Designing a minibinder for a hemerythrin-like protein

The binder covers a mostly helical patch of its target, a hemerythrin-like domain-containing protein from saccharomyceta. The surface mixes aromatic, aliphatic and polar side chains and includes the loop that ends the chain.

Target sequence: MSDQCDTKNSNDTAPSQGAEVDCDKPEKELPKLTPAEFRVYNRLAEHMDYFHNHFRHSWNELYTACSDNKRPSGVSIRQFLNMGSQFLSQLNVHHSIEEQSIFPVLAKKMPEFKKEVHLLKQHKEIHKGMDRLEAYLMDCRSGEKELRLDEMKKVMDSFGKVLWDHLDDEVKTLRAENMRKYWTQEEMRRLPI

Starting binder, 63 residues: NKEEFEKELKEFVKEIRKELKEEGVSKEDAEEAVRFRGLIYYMDYIIDNGQLYSLEEVEELLK

Structure prediction before any mutation:
């Protein structure tokens, strides 16, 4: 069984790929973590990514319907509006727990989780977009507006990029390669999250 | 349903408090652990069930 990375033999080739390297700019300059150490340091990223994949799935269900201009088969207008409200309610709870509990704990040592920095600015913009989508869904429920999937798409597009960037950026910040800069293994084990 | 979740959460909290007391964890540290682990429990719950409480309601249940 061949187990080497030999695809990178040429000048721009070969083995530069040892680059699985994985550990880039401080990653490459730090000792490689054992699998056990990696699991400790990467635990928060994996758990957060689990939550984020749920939100990606929920977003995609709504967004695909809007892009195709067609509700899913067997889903009434009322059920579809409920899907949208469920997505917003769940995302709001997730962000609230992050802001009130998770981020303050991490911010004790990590500048990335302090107020007025990238991740929290993303949260602010996402909340504005969530408010717009909630208002649209409420207008549809009340009969103030007829549900139009192209209009709903425009509302979703108004914050979709920042949401998706944030779902990636937060997990990247929590990856082992970054967490090891701030926390010891014992501290990682004692984090309640 | 809500009643079932509340019952399950209270049992989860009860077991955590029992374990932490047996381990000699201070009351202050135990309360902190209950809050965080209970909030994580709720985040896991909503993914599978789609049913939501306000965050305030969940925090109150954890007391």
């Amino acid at each position: 069984m061949s187990d080497q990375c030999d695809t990178k033999n040429s000048n721009d080739t070969a083995p530069s790929q040892g680059a699985e390297v994985d550990c880039d700019k401080p990653e490459k300059e730090l000792p490689k973590l054992t699998p056990a150490e990696f699991r400790v340091y990467n635990r928060l990223a994996e758990h957060m990514d689990y939550f984020h994949n749920h939100f990606r799935h929920s977003w995609n269900e709504l967004y695909t319907a809007c892009s195709d201009n067609k509700r899913p088969s067997g889903v009434s207008i009322r059920q579809f509006l409920n899907m949208g409200s469920q997505f917003l309610s769940q995302l709001n709870v997730h962000h609230s727990i992050e802001e009130q509990s998770i981020f303050p704990v991490l911010a004790k040592k990590m500048p990335e989780f302090k107020k007025e920095v990238h991740l929290l600015k993303q949260h602010k913009e996402i909340h504005k977009g969530m408010d717009r989508l909630e208002a649209y869904l409420m207008d549809c429920r009340s009969g103030e507006k007829e549900l139009r999937l192209d209009e709903m798409k425009k509302v979703m597009d108004s914050f979709g990029k920042v949401l998706w960037d944030h779902l990636d950026d937060e997990v990247k910040t929590l990856r082992a390669e970054n967490m090891r800069k701030y926390w010891t293994q014992e501290e990682m084990r004692r984090l309640p999250i | 349903n809500k009643e079932e979740f509340e019952k399950e959460l209270k049992e989860f909290v009860k077991e955590i408090r029992k374990e932490l007391k047996e381990e000699g964890v201070s009351k202050e540290d135990a309360e902190e652990a209950v809050r965080f682990r209970g909030l994580i429990y709720y985040m896991d719950y909503i993914i599978d069930n789609g049913q939501l409480y306000s965050l305030e309601e969940v925090e109150e249940l954890l007391k």

All structures and shifts in binding described here are computed by a model that judges predicted interfaces, and none is measured. Each design is made from and compared with the best so far, called the reference, which is initially the starting binder.

On the binder's second helix, L39 rests on target I97, while I47 meets target Y50, F51 and H54. What happens when L39F and I47Y make both aromatic? By the model, binding becomes less likely. The binder cannot be placed reliably, so its new contacts are unknown. The rings may be too bulky, though neither mutation can be singled out.

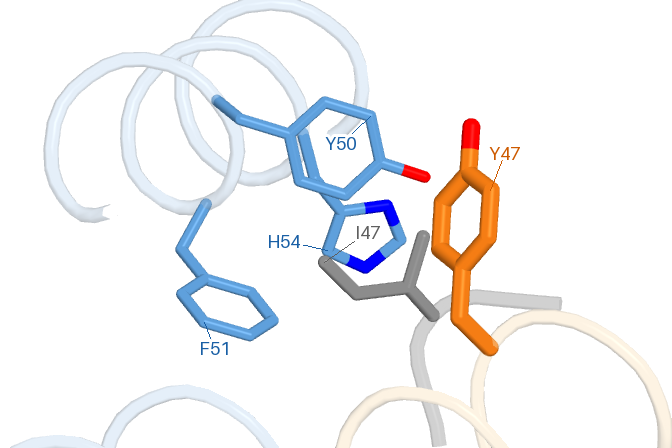
I47Y beside target Y50, F51 and H54, with the old side chain gray, the new one orange and target residues blue. Here and below, any dashes link polar atoms that lie close in one sampled model; a bond that most other predictions lack is treated as absent in the text.

Binder M43, on the same helix, lies against target F51, H94 and I97, whereas binder loop residue L52 has no consistent partner. How do M43Y and L52I fare together? The model finds this design far less likely to bind and gives no dependable arrangement. A rigid tyrosine may fit poorly where a flexible methionine sits.

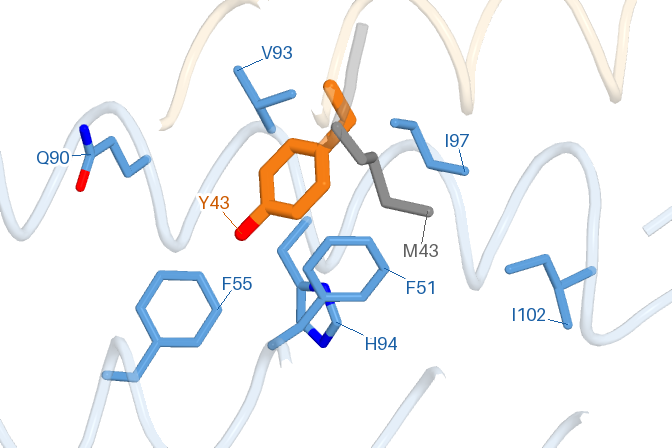
M43Y among target residues including F51, H94 and I97.

What if M43Y, at that same site, is paired with L52T in the loop? Binding is predicted to be less likely than for the reference. Binder Y43 touches target F51, F55 and H94 and hydrogen-bonds to the histidine, while binder T52 reaches target S89. However, position 43 loses target I97, and binder D44 and I47 lose target F51, suggesting that the ring disturbs the surrounding fit.

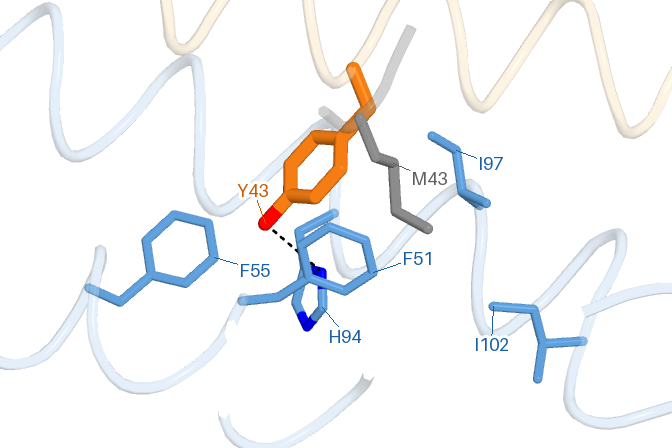
M43Y with target F51, F55, H94, I97 and I102.

In the second helix, binder I46 leans on target Q90 and V93, and its backbone hydrogen-bonds to that glutamine. What does I46A do? It lowers the modelled likelihood of binding. No trustworthy placement emerges, but alanine is probably too short to cover the same surface.

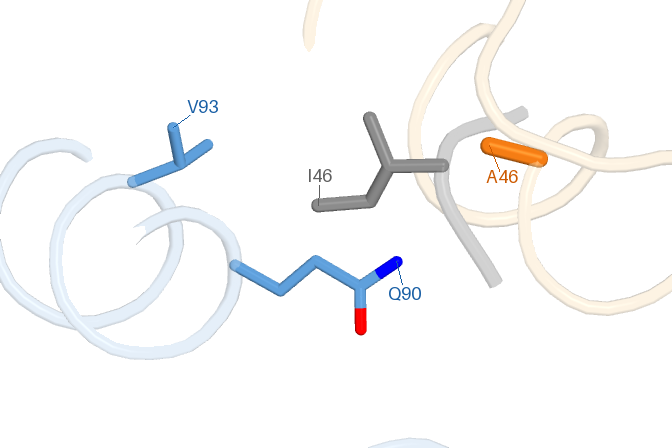
I46A next to target Q90 and V93.

Suppose I46Y puts a ring against target Q90 and V93, while G50Y replaces a loop glycine that grazes target Q86 and Q90. What follows? The design is less likely to bind, by the model. Binder Y46 keeps the old contacts and adds a hydrogen bond to the backbone of target Q90, while binder Y50 only brushes target Q86. These contacts do not explain the decline.

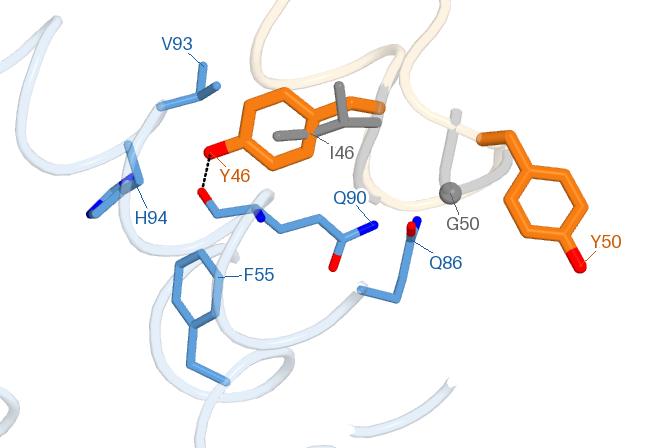
I46Y and G50Y with target residues including Q86, Q90 and V93.

Neither L52 nor Y53 in the binder's loop holds a lasting contact with the target. What comes of L52A with Y53L? Predicted binding is about as likely as before. Neither new residue engages the target, and contacts gained and lost elsewhere may balance out. The mutations are not kept.

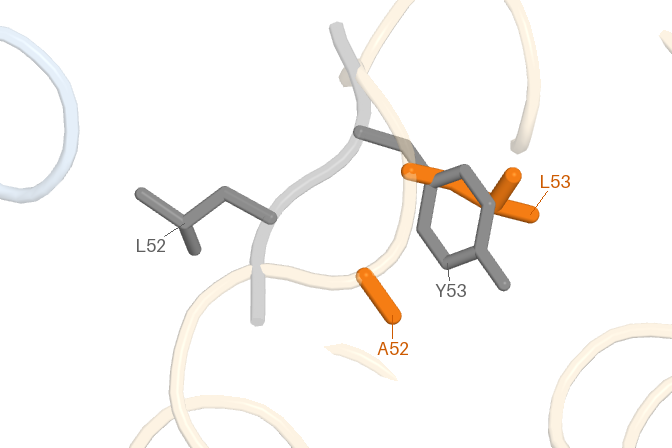
L52A and Y53L, with the old binder laid onto the new pose and no target residue near enough to draw.

Binder Y42 skims target V93, and its helix neighbor M43 sits against target F51, H94 and I97. How does the model respond to Y42F with M43V? It rates binding far less likely and settles on no reliable complex. Short, branched valine may lack methionine's reach and suits a helix less well, but the lost tyrosine hydroxyl could also matter.

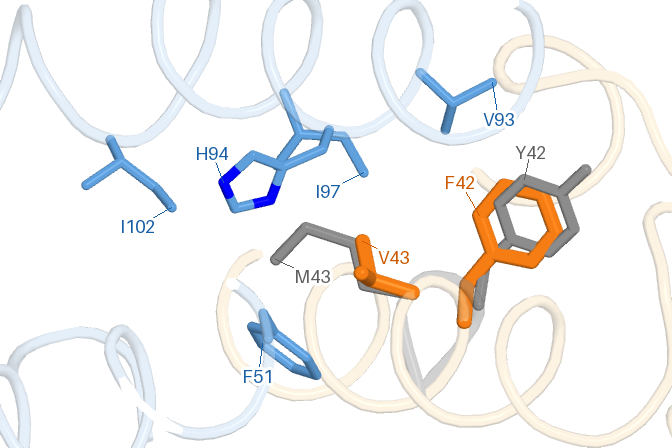
M43V and Y42F near target F51, V93, H94, I97 and I102.

What is the effect of L39S, which swaps the binder leucine on target I97 for a small polar residue? The computed chance of binding falls. Serine still touches target I97, and a salt bridge appears between binder E32 and target K108. Even so, serine offers much less nonpolar surface to an isoleucine, which plausibly accounts for the loss.

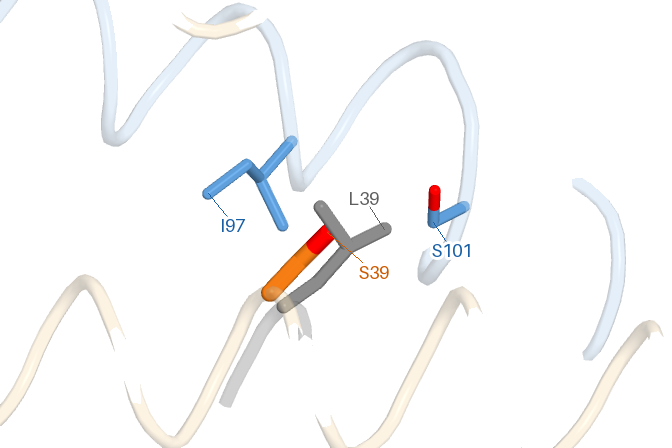
L39S beside target I97 and S101.

On the third helix, binder E59 only just reaches target Q100. Where does E59T leave the design? It is about equally likely to bind, by the model, and the starting binder remains the reference. Threonine finds no regular partner, so the glutamate's glancing contact probably contributes little.

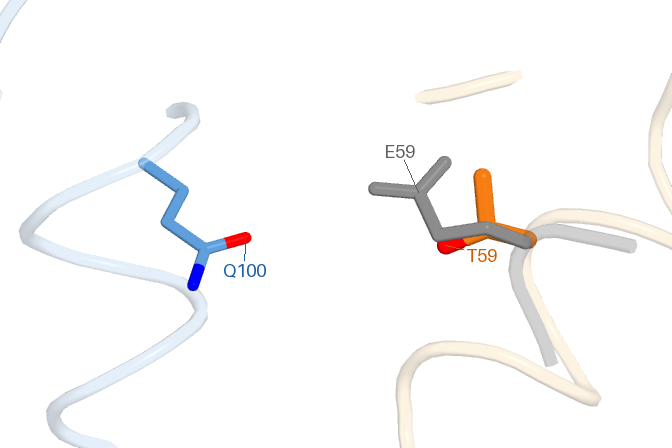
E59T near target Q100.

Binder F36, on the second helix, contacts target S101, V105 and P192, and binder L55, on the third, contacts target S96 and I97. What happens with F36L and L55F? The model judges this design far more likely to bind, and it becomes the reference. Binder L36 retains the old partners and adds target I193, while binder F55 extends its position's contacts to target Q100. Binder M43 also gains target F55. A smaller residue at one site and a broader one at the other may seat the helices better, though this pair alone cannot divide the credit.

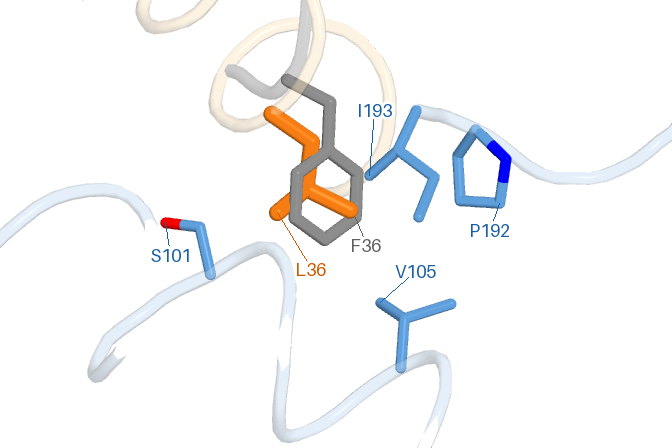
F36L with target S101, V105, P192 and I193.

Binder D48, late in the second helix, makes only faint contact with target Y50. What does lengthening it through D48E do? Binding becomes more likely in the model, so D48E joins F36L and L55F in the reference. The glutamate hydrogen-bonds to target Y50. Since the charge is unchanged, its extra reach is the probable reason.

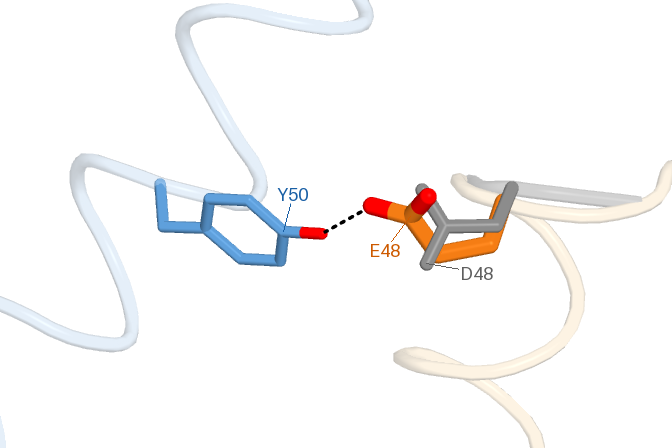
D48E beside target Y50.

In this reference, binder R35 on the second helix hydrogen-bonds to the backbone of target Q100. How does R35T fare? By the model, it is less likely to bind. Threonine has no stable contact, and binder M43 loses target F55. A short side chain apparently cannot span the gap that arginine crosses.

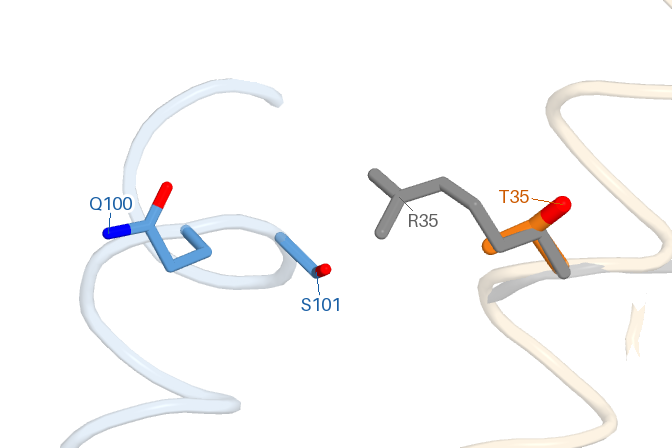
R35T near target Q100 and S101.

Binder loop residue Q51 lies against target S89 and Q90, hydrogen-bonding to the serine and to the glutamine's backbone. What if Q51D is combined with R35N, replacing the arginine that reaches target Q100? The predicted likelihood of binding drops. Binder N35 holds no contact, while D51 keeps the bond to target S89 but loses the one to target Q90. Shortening either side chain could be responsible.

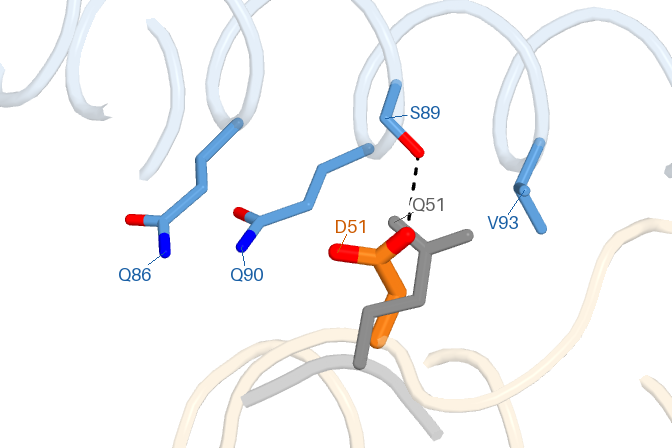
Q51D with target Q86, S89, Q90 and V93.

V25L alters a binder loop residue with no regular target contact, and I47A trims the isoleucine on target Y50, F51 and H54. What is the result? The model makes the pair less likely to bind. Binder L25 stays unengaged, while A47 keeps target Y50 and H54 but loses target F51. That missing hydrophobic contact is the likelier cause, although I47A is not tested alone.

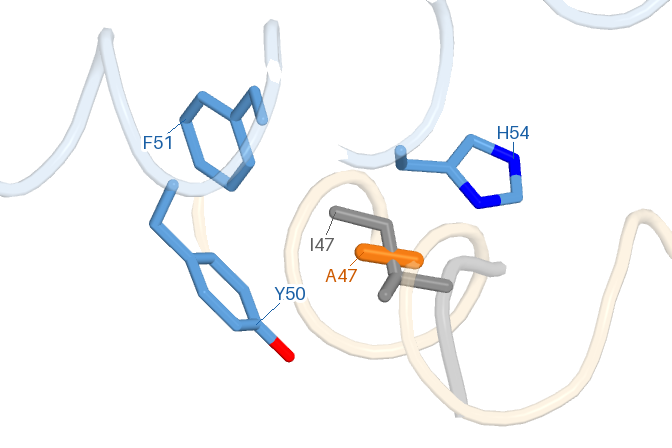
I47A beside target Y50, F51 and H54.

Binder F55 spreads across target S96, I97 and Q100. What happens when F55L restores the starting residue? Binding is less likely, according to the model. Of those three partners, leucine keeps only I97, and binder R35 loses its hydrogen bond to target Q100. This single mutation shows that the phenylalanine contributes in its own right, probably through broader coverage.

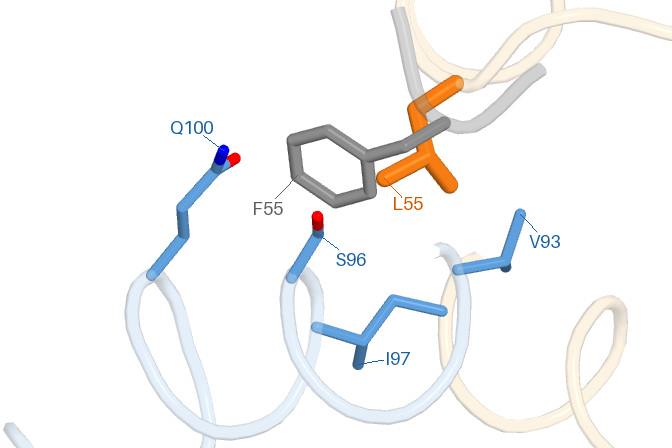
F55L with target V93, S96, I97 and Q100.

On the second helix, binder D44 hydrogen-bonds to target H47 and touches target F51, while binder L39 rests on target I97. What do L39I and D44I do together? They leave the design far less likely to bind in the model, with no credible placement. Isoleucine's side chain cannot hydrogen-bond to histidine, and its branching may fit poorly at binder position 39, but the effects cannot be separated.

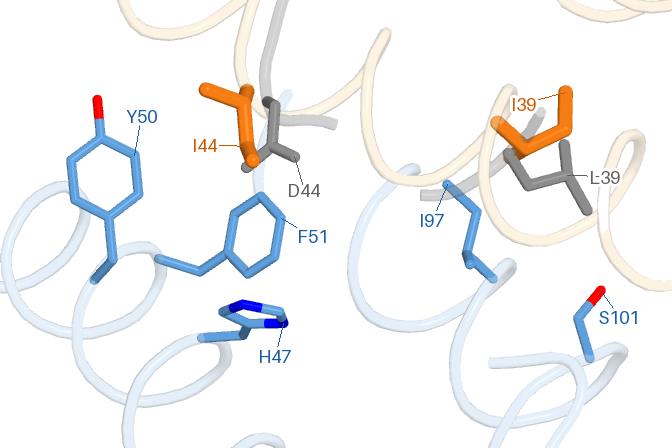
D44I and L39I among target residues including H47, F51 and I97.

Binder L36 meets target S101, V105 and P192, and binder F55 covers target S96, I97 and Q100. How does reverting both, with L36F and F55L, compare with the reference? Modelled binding becomes far less likely. Binder F36 touches the same three residues, while L55 loses target Q100. The drop is larger than with F55L alone, which suggests that leucine at binder position 36 also helps, perhaps through a fit that the unchanged partners do not reveal.

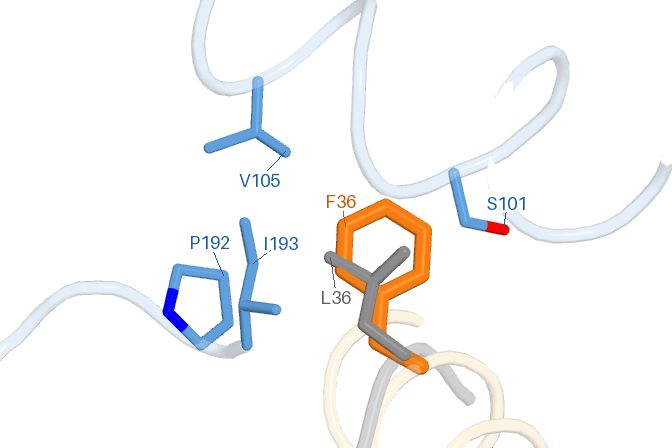
L36F beside target S101, V105, P192 and I193.

Binder Y42 now rests against target V93. What does Y42I bring? The design is less likely to bind, by the model. Isoleucine makes no sustained contact, and binder R35, I40 and M43 each lose an interaction. The longer aromatic side chain may both reach the valine and help position the helix.

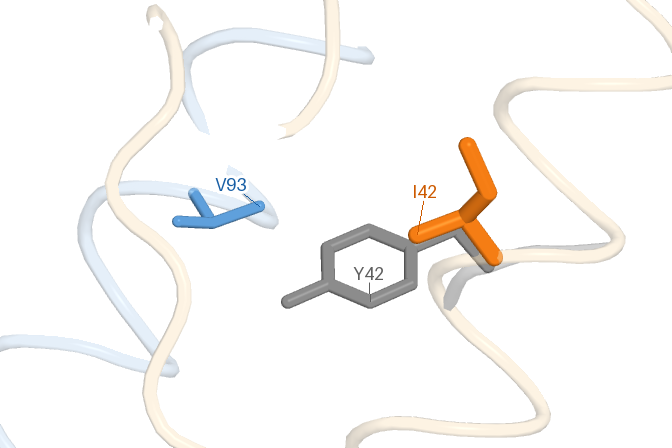
Y42I near target V93.

The best design overall carries F36L, D48E and L55F. By the model it is far more likely to bind than the starting binder, and its interface is predicted with confidence.

Final sequence: NKEEFEKELKEFVKEIRKELKEEGVSKEDAEEAVRLRGLIYYMDYIIENGQLYSFEEVEELLK

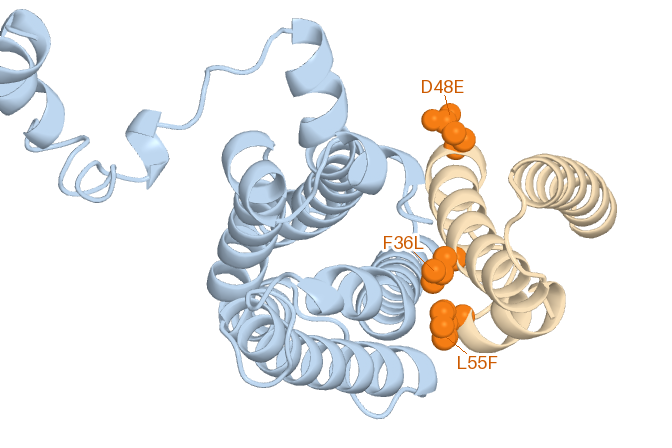
The whole final complex, with the target pale blue, the binder pale orange and side chains that differ from the start as orange spheres.

The predictions favor a binder whose second helix lays a well-fitted hydrophobic face on this target. At its center, flexible M43 meets target F51, F55, H94 and I97. Around it, binder L39 covers target I97, binder Y42 and I46 cover target V93, and binder I47 meets target Y50, F51 and H54. Size preferences are local: leucine is favored at binder position 36, against target V105 and P192, and phenylalanine at binder position 55, across target S96, I97 and Q100.

Around that face, the model favors polar side chains long enough to reach their partners: binder R35 to the backbone of target Q100, and binder E48 to target Y50. Binder D44, bonded to target H47, and binder Q51, bonded to target S89 and Q90, also look worth keeping, though each is only mutated alongside another residue.

The predictions argue against shortening binder positions 35, 39, 42, 46 or 55. Designs with aromatic rings at binder positions 39, 43, 46 or 47, or smaller residues at 43 or 47, also fall behind, although all carry a second mutation. Binder positions 52, 53 and 59 tolerate some change but offer no predicted gain.